User: The target is an HTH arsR-type domain-containing protein from unclassified Bacillota.

Target sequence: MELEPWEYFAFRLLGNPARFQMLRALKQTPMTSREMAKNLELHLGAVSRDVSNMQDAGLLNIEFYNGCRRYSVNEQSLQILARHILDLCQESGET

Starting nanobody, numbered sequentially: EVQLVESGGGVVQPGGSLRLSCAASGSISNIRGMAWYRQAPGKQRELVALIFNEDNKESADSVKGRFTISRVNAKDTVYLQMNSLRPEDTALYYCYMHEIIGNEVLSYWGQGTLVTVSS

This is the structural model for those sequences.
């Protein structure tokens, strides 16, 4: 049940309302920082910092298209984090 | 094959300073995060400091103000400047790095360098 360092920081990042809403928005469609800031009515500077941090922790992927950075959710990372939570629920033996 | 190599550990008196360094010895195409962990005898490994970039880094409360993590741009090298060392800082210090390739997060650990703080 030991978390890798990136998993620890990914969990900490998820514990913020704005960042979790960014993930929800990105689940619908990949977005630029500007599109996300407008969609969620957040300041672009804060969004840019948050998506950079989430990317560095493995929660987001990034691609370039026509000179724009587009963010998408790293589904594999989310599933790894979810597995840790589920494993905790099953430590009592017979679940 | 990627290996992380720590250096700079040793024996120092309380109040002294040490600088740890860690370099990757193979090809890592995109290191996103670097960290230092430590483990004292009989204790769990604990985070000392983490850095993604100079604007996004943190240190454990127990070392804030005394330890500073940094990385060299364009190199796969991380440093830990340890000042005002205390006996409770005695531990084996481990380097950690991760990279992201596609959807996969790949983690790397060093073997550790021993820091002993004693009078």
């Amino acid at each position: 049940m030991e978390l890798e360092p990136w998993e620890y920081f990914a969990f900490r990042l998820l514990g913020n309302p704005a960042r979790f809403q960014m993930l929800r928005a990105l689940k619908q469609t990949p977005m630029t920082s500007r599109e996300m800031a407008k969609n969620l009515e957040l300041h672009l500077g804060a969004v840019s910092r948050d998506v950079s941090n989430m990317q560095d922790a493995g929660l987001l992927n990034i691609e370039f298209y026509n000179g724009c950075r587009r963010y998408s959710v790293n589904e594999q990372s989310l599933q790894i984090l979810a597995r840790h939570i589920l494993d905790l629920c099953q430590e009592s033996g017979e679940t | 094959e990627v290996q992380l190599v720590e250096s700079g550990g040793g024996v120092v008196q309380p109040g002294g300073s040490l600088r740890l360094s860690c370099a990757a010895s193979g090809s890592i195409s995109n290191i996103r995060g670097m960290a230092w962990y430590r483990q004292a005898p009989g204790k769990q490994r604990e985070l000392v400091a983490l850095i993604f970039n100079e604007d996004n880094k943190e240190s454990a409360d127990s070392v804030k103000g005394r330890f500073t993590i940094s990385r060299v741009n364009a190199k796969d090298t991380v440093y830990l400047q340890m000042n005002s060392l205390r006996p409770e800082d005695t531990a084996l210090y481990y380097c950690y790095m991760h990279e992201i390739i596609g959807n996969e997060v790949l983690s790397y650990w060093g073997q550790g360098t021993l820091v002993t703080v004693s009078s």

Advisor: All structures and changes in binding described here are computed, not measured.

User: The binder's Tyr96 packs on the target's Pro5, and Gly102, also in CDR3, grazes the target's Asn61. Do Y96N and G102T together make binding tighter or looser?

Advisor: Far looser, in the prediction, with no reliable bound structure. Losing an aromatic ring against proline could be costly, as could restricting a flexible glycine, but the two cannot be separated here.

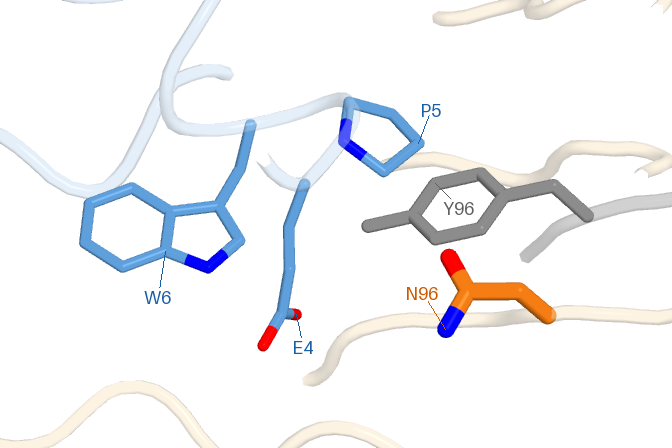
Y96N near target Glu4, Pro5 and Trp6, with the old side chain gray, the new one orange and target residues blue. Throughout, dashed lines are the polar contacts of just the one model drawn; some don't hold up in repeat predictions, and the text doesn't count them.

User: Phe52 in CDR2 rests on the target's helical Asp56 and Ala57. Is my colleague right that F52L binds more poorly?

Advisor: No, predicted binding is comparable. Leucine lies against the target's Phe9, Asn53 and Asp56, apparently standing in adequately for the ring. The starting design remains the parent sequence.

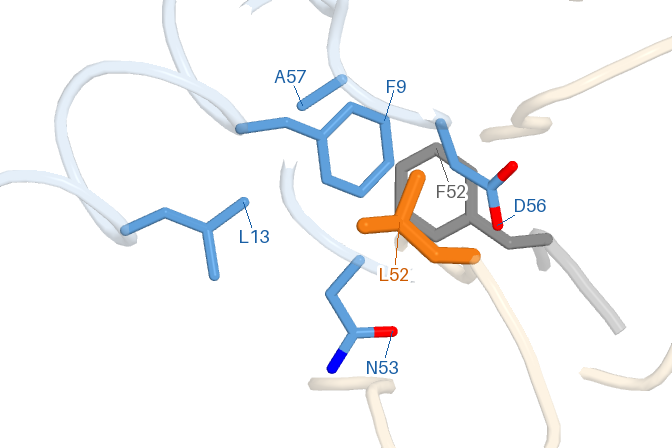
F52L with target Phe9, Leu13, Asn53, Asp56 and Ala57.

User: Ile100 in CDR3 packs on Gly58 in a target loop. Does I100R improve recognition?

Advisor: No, predicted recognition worsens greatly, and no dependable pose emerges. A long, charged side chain may fit poorly where a compact hydrophobic one lay.

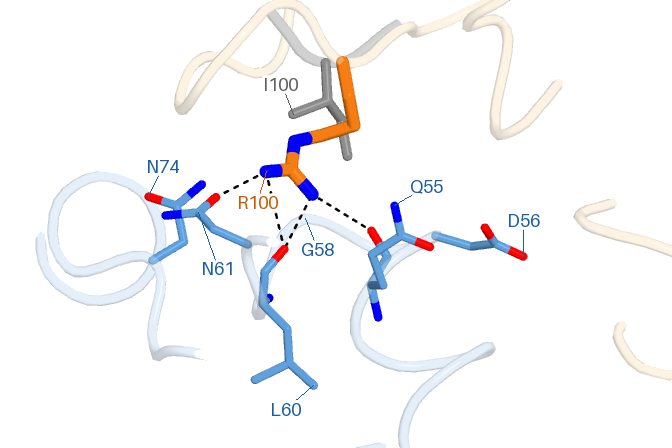
I100R with target Gln55, Asp56, Gly58, Leu60, Asn61 and Asn74.

User: Suppose I100R comes with E54A, at a CDR2 glutamate that has no steady target contact. Tighter or looser than the parent sequence?

Advisor: Much looser, as modelled. Ala54 makes no steady contact either. Arg100 hydrogen-bonds to the target's Asn61 and the backbone of Gln55 and Leu60, while the binder's Asn103 stops packing on target Asn74. Those new bonds may not repay the cost of taking arginine out of water.

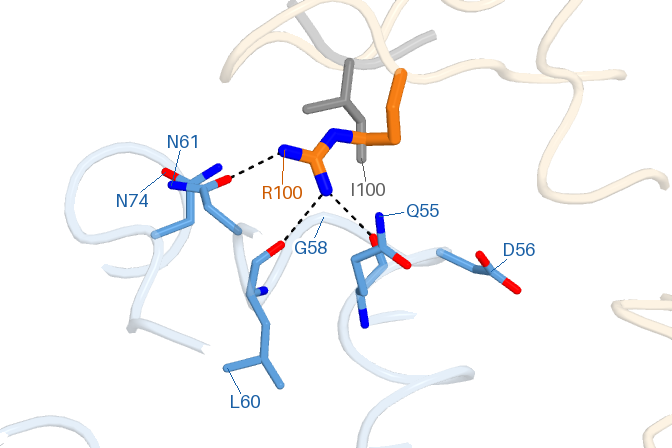
I100R beside target Gln55, Asp56, Gly58, Leu60, Asn61 and Asn74.

User: In CDR2, Asp55 has no steady contact and Asn56 hydrogen-bonds to the target's Asn53. Does D55G with N56F bind more poorly?

Advisor: No, it is predicted to bind more strongly, and it becomes the parent sequence. Phe56 only brushes target Asn53, but the binder's Phe52 now packs on that residue, and the backbone of binder residues 53 and 54 hydrogen-bonds to target Asp56. The loop seems to settle better, perhaps through glycine's flexibility, though neither edit is isolated.

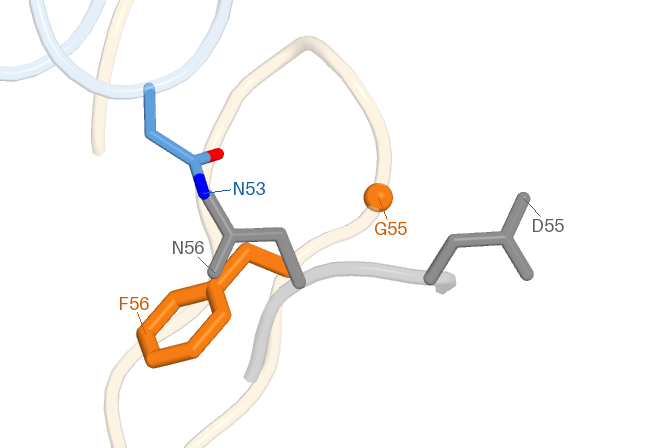
N56F and D55G with target Asn53.

User: The binder's Leu50 packs on target Phe9, Phe52 on Phe9, Asn53, Asp56 and Ala57, and Ser107 in CDR3 skims Glu4 and Trp6. Do L50A, F52Y and S107D improve recognition?

Advisor: No, computed recognition worsens. Ala50 loses its hold on the target, Tyr52 keeps only Phe9 and Asp56, and Asp107 sits against the like-charged Glu4. Thinner packing and repulsion are both plausible causes.

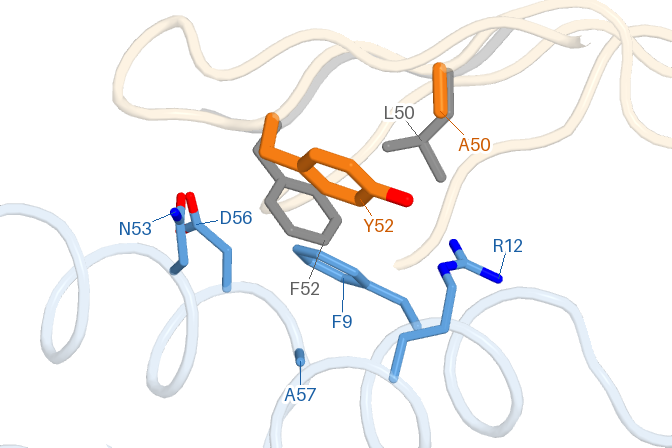
F52Y and L50A with target Phe9, Arg12, Asn53, Asp56 and Ala57.

User: With Phe52 in that same patch and CDR3's Val105 on the target's Trp6, does F52D plus V105Y tighten or loosen binding?

Advisor: It loosens predicted binding sharply, leaving no trustworthy pose. Aspartate would bring a negative charge beside the target's Asp56 and hydrophobic Phe9, and tyrosine might crowd Trp6. Either could be responsible.

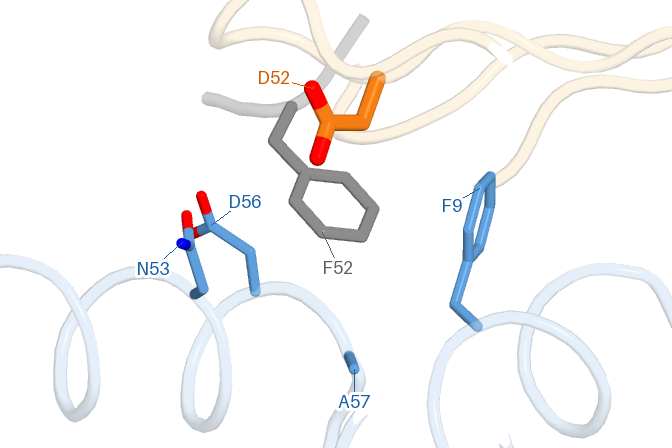
F52D with target Phe9, Asn53, Asp56 and Ala57.

User: In the current parent sequence, Ile100 only grazes the target's Gln55, Asp56, Gly58 and Asn61. Is my colleague right that I100R binds more poorly here?

Advisor: Yes, far more poorly by prediction. Arginine hydrogen-bonds to target Asn61 and the Leu60 backbone, but the binder's Asn103 loses its packing on Asn74, and Trp109 its hydrogen bond to Glu4. Arginine seems to unsettle contacts well beyond its own.

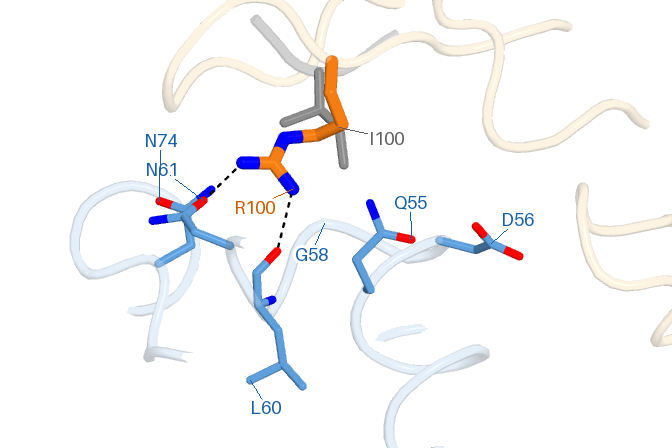
I100R among target Gln55, Asp56, Gly58, Leu60, Asn61 and Asn74.

User: The backbone of the binder's Gly102 now hydrogen-bonds to target Asn61, and Phe52 still covers the patch around Phe9 and Asp56. Do F52S and G102S improve recognition?

Advisor: No, predicted recognition is about the same, so neither is kept. The new Ser52 touches target Phe9 and Asp56 and hydrogen-bonds to Asn53, while the binder's Glu54 gains contacts on that helix. Ser102 has no steady contact, and Asn103 lets go of target Asn74 and Gln76. Gains in CDR2 may offset losses in CDR3.

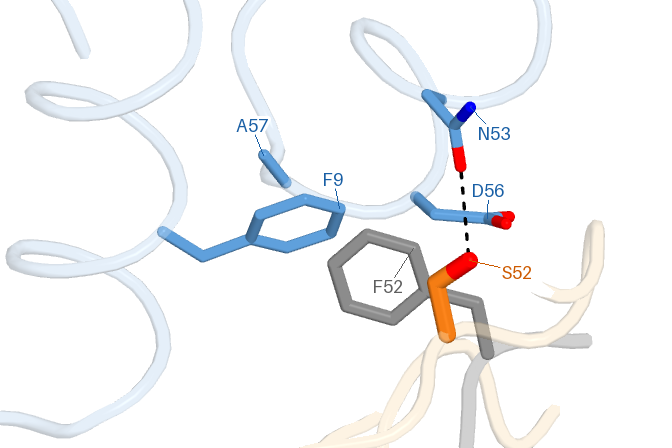
F52S with target Phe9, Asn53, Asp56 and Ala57.

User: What about F52G alone, removing the side chain from that patch? Tighter or looser?

Advisor: Looser, according to the model. Glycine scarcely reaches target Phe9 and Asp56, and the binder's Glu54 loses its backbone bond to Asp56, although Arg32 gains a hydrogen bond to Gln55. Some side chain seems necessary here, for packing or to steady the loop.

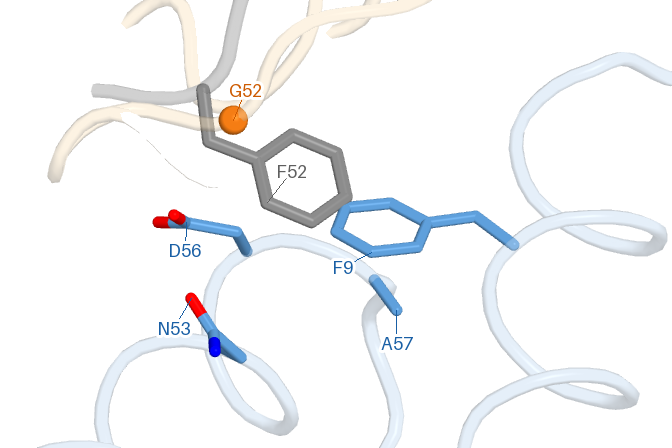
F52G with target Phe9, Asn53, Asp56 and Ala57.

User: Ser107 lightly touches the target's Glu4 and Trp6. Does S107T bind more poorly?

Advisor: No, computed binding is comparable, and the parent sequence stands. Threonine packs on Glu4, but contact with this loop residue apparently adds little.

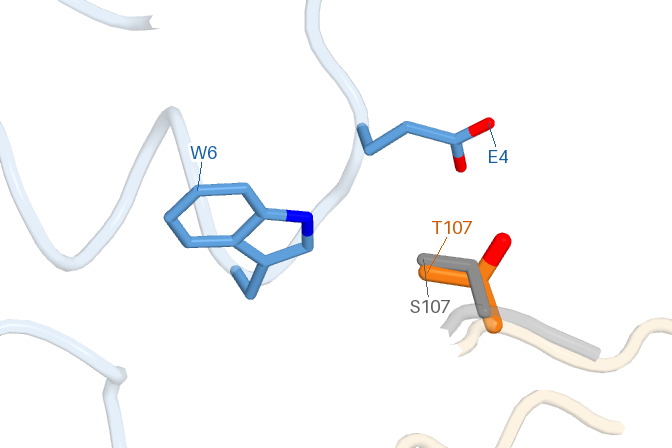
S107T with target Glu4 and Trp6.

User: Leu50 packs on target Phe9. Glu54 packs on target Ser52 and bonds to Asp56 through its backbone, and Ile100 skims the area around Gly58. Do L50F, E54A and I100V improve recognition?

Advisor: Yes, predicted recognition improves, and all three enter the parent sequence. Phe50 packs on Phe9, Ala54 keeps the backbone bond, and Val100 remains in light contact. Pairing aromatic rings may help, as may removing a negative charge near target Asp56, but no single edit can take the credit.

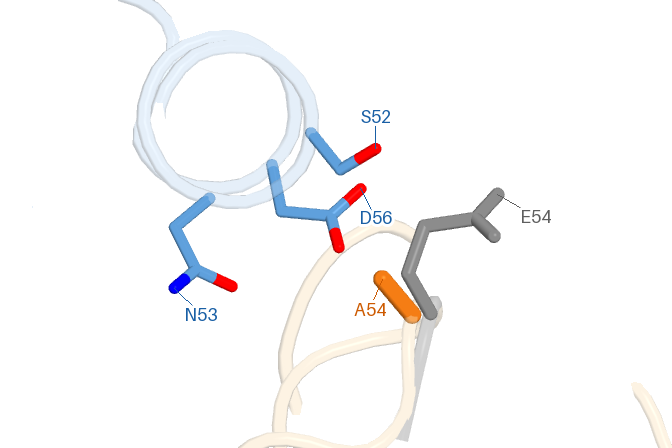
E54A with target Ser52, Asn53 and Asp56.

User: In this parent sequence, Phe52 still contacts target Phe9, Asn53, Asp56 and Ala57. Does F52L bind more tightly or more loosely?

Advisor: More tightly, in the prediction, so it is carried forward. Leucine keeps all but Ala57. The binder's Ala54 now packs on target Ser52 and Asn53, and framework Leu47 shifts from Phe9 to Tyr8. This edit was neutral earlier, so its value depends on context: perhaps the smaller leucine fits better beside Phe50 in the altered loop.

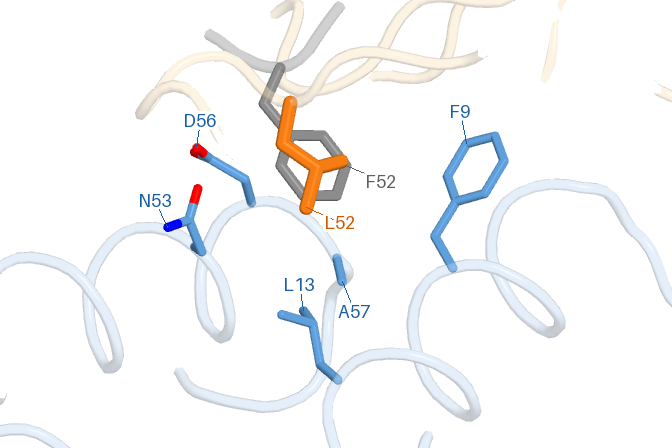
F52L beside target Phe9, Leu13, Asn53, Asp56 and Ala57.

User: Glu58 in CDR2 forms a salt bridge with target Arg12, and Ser107 brushes Glu4 and Trp6. My colleague expects E58D with S107E to bind more poorly. Is that so?

Advisor: No, modelled binding is comparable, and neither edit is kept. Asp58 preserves the salt bridge, and the binder's Phe56 also packs on Arg12. Glu107 lies against Trp6 and the like-charged Glu4, so any repulsion there seems mild or offset.

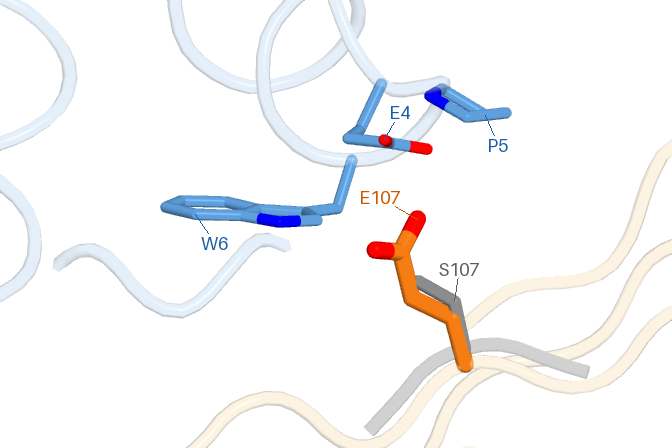
S107E with target Glu4, Pro5 and Trp6.

User: Arg32 in CDR1 packs on target Gln55 and forms a salt bridge with Asp56. Phe56 now packs on target Leu13 and Asn53. Tyr96 packs on Pro5 and Phe9 and hydrogen-bonds to the Trp6 backbone. Do R32L, F56L and Y96F improve recognition?

Advisor: No, predicted recognition is far worse. Leu32 touches Asp56 without the salt bridge, Leu56 loses Leu13, and Phe96, lacking the hydroxyl, keeps only Pro5. Backbone bonds from binder residues 55 and 56 to target Asn53 also disappear. Any of these losses could matter, and a new salt bridge from the binder's Arg45 to target Glu2 does not make up for them.

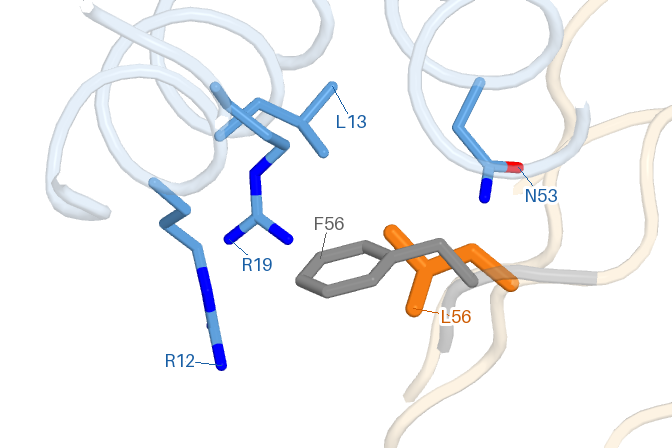
F56L with target Arg12, Leu13, Arg19 and Asn53.

User: And Y96P alone, replacing that tyrosine against the target's Pro5, Trp6 and Phe9? Tighter or looser?

Advisor: Far looser, as computed, with no credible bound structure. Proline offers neither the aromatic ring nor the hydroxyl, and it may also distort the binder's strand leading into CDR3.

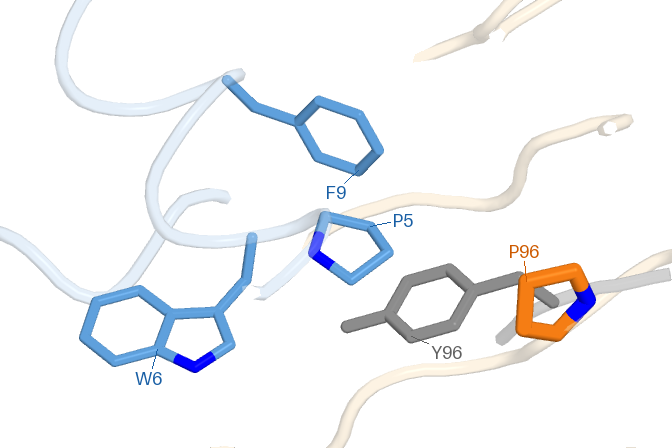
Y96P, laid onto the parent sequence's pose, with target Pro5, Trp6 and Phe9.

User: Which design is best overall, and what does this target want from a binder?

Advisor: The best carries L50F, F52L, E54A, D55G, N56F and I100V. It is predicted to bind far better than the start, with a confidently modelled interface.

Final sequence: EVQLVESGGGVVQPGGSLRLSCAASGSISNIRGMAWYRQAPGKQRELVAFILNAGFKESADSVKGRFTISRVNAKDTVYLQMNSLRPEDTALYYCYMHEVIGNEVLSYWGQGTLVTVSS

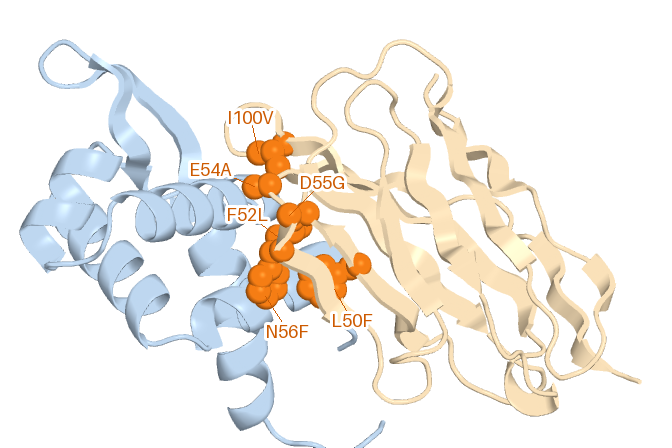
The final complex, target pale blue and binder pale orange, with side chains that differ from the start as orange spheres.

The predictions favor aromatic and hydrophobic cover for the target's helical Pro5, Trp6, Tyr8 and Phe9, supplied by the binder's Tyr37, Leu47, Phe50, Tyr96, His98, Val105 and Trp109. Tyr96 looks especially worth keeping, since every variant replacing it fares far worse, although only proline is tried alone.

Against the target's Asn53 and Asp56, they favor a CDR2 with leucine at 52, small uncharged residues at 54 and 55, and phenylalanine at 56, a combination that lets the backbone make hydrogen bonds. The best design also keeps the binder's Arg32 paired with target Asp56, an acid at 58 paired with Arg12, and Asn103 against Asn61, Asn74 and Gln76.

Position 107 appears tolerant, while position 100 suits a compact hydrophobic side chain. The predictions argue against arginine at 100, proline at 96 and glycine at 52, and, less certainly because other edits accompany them, against aspartate at 52 or giving up the Arg32 salt bridge.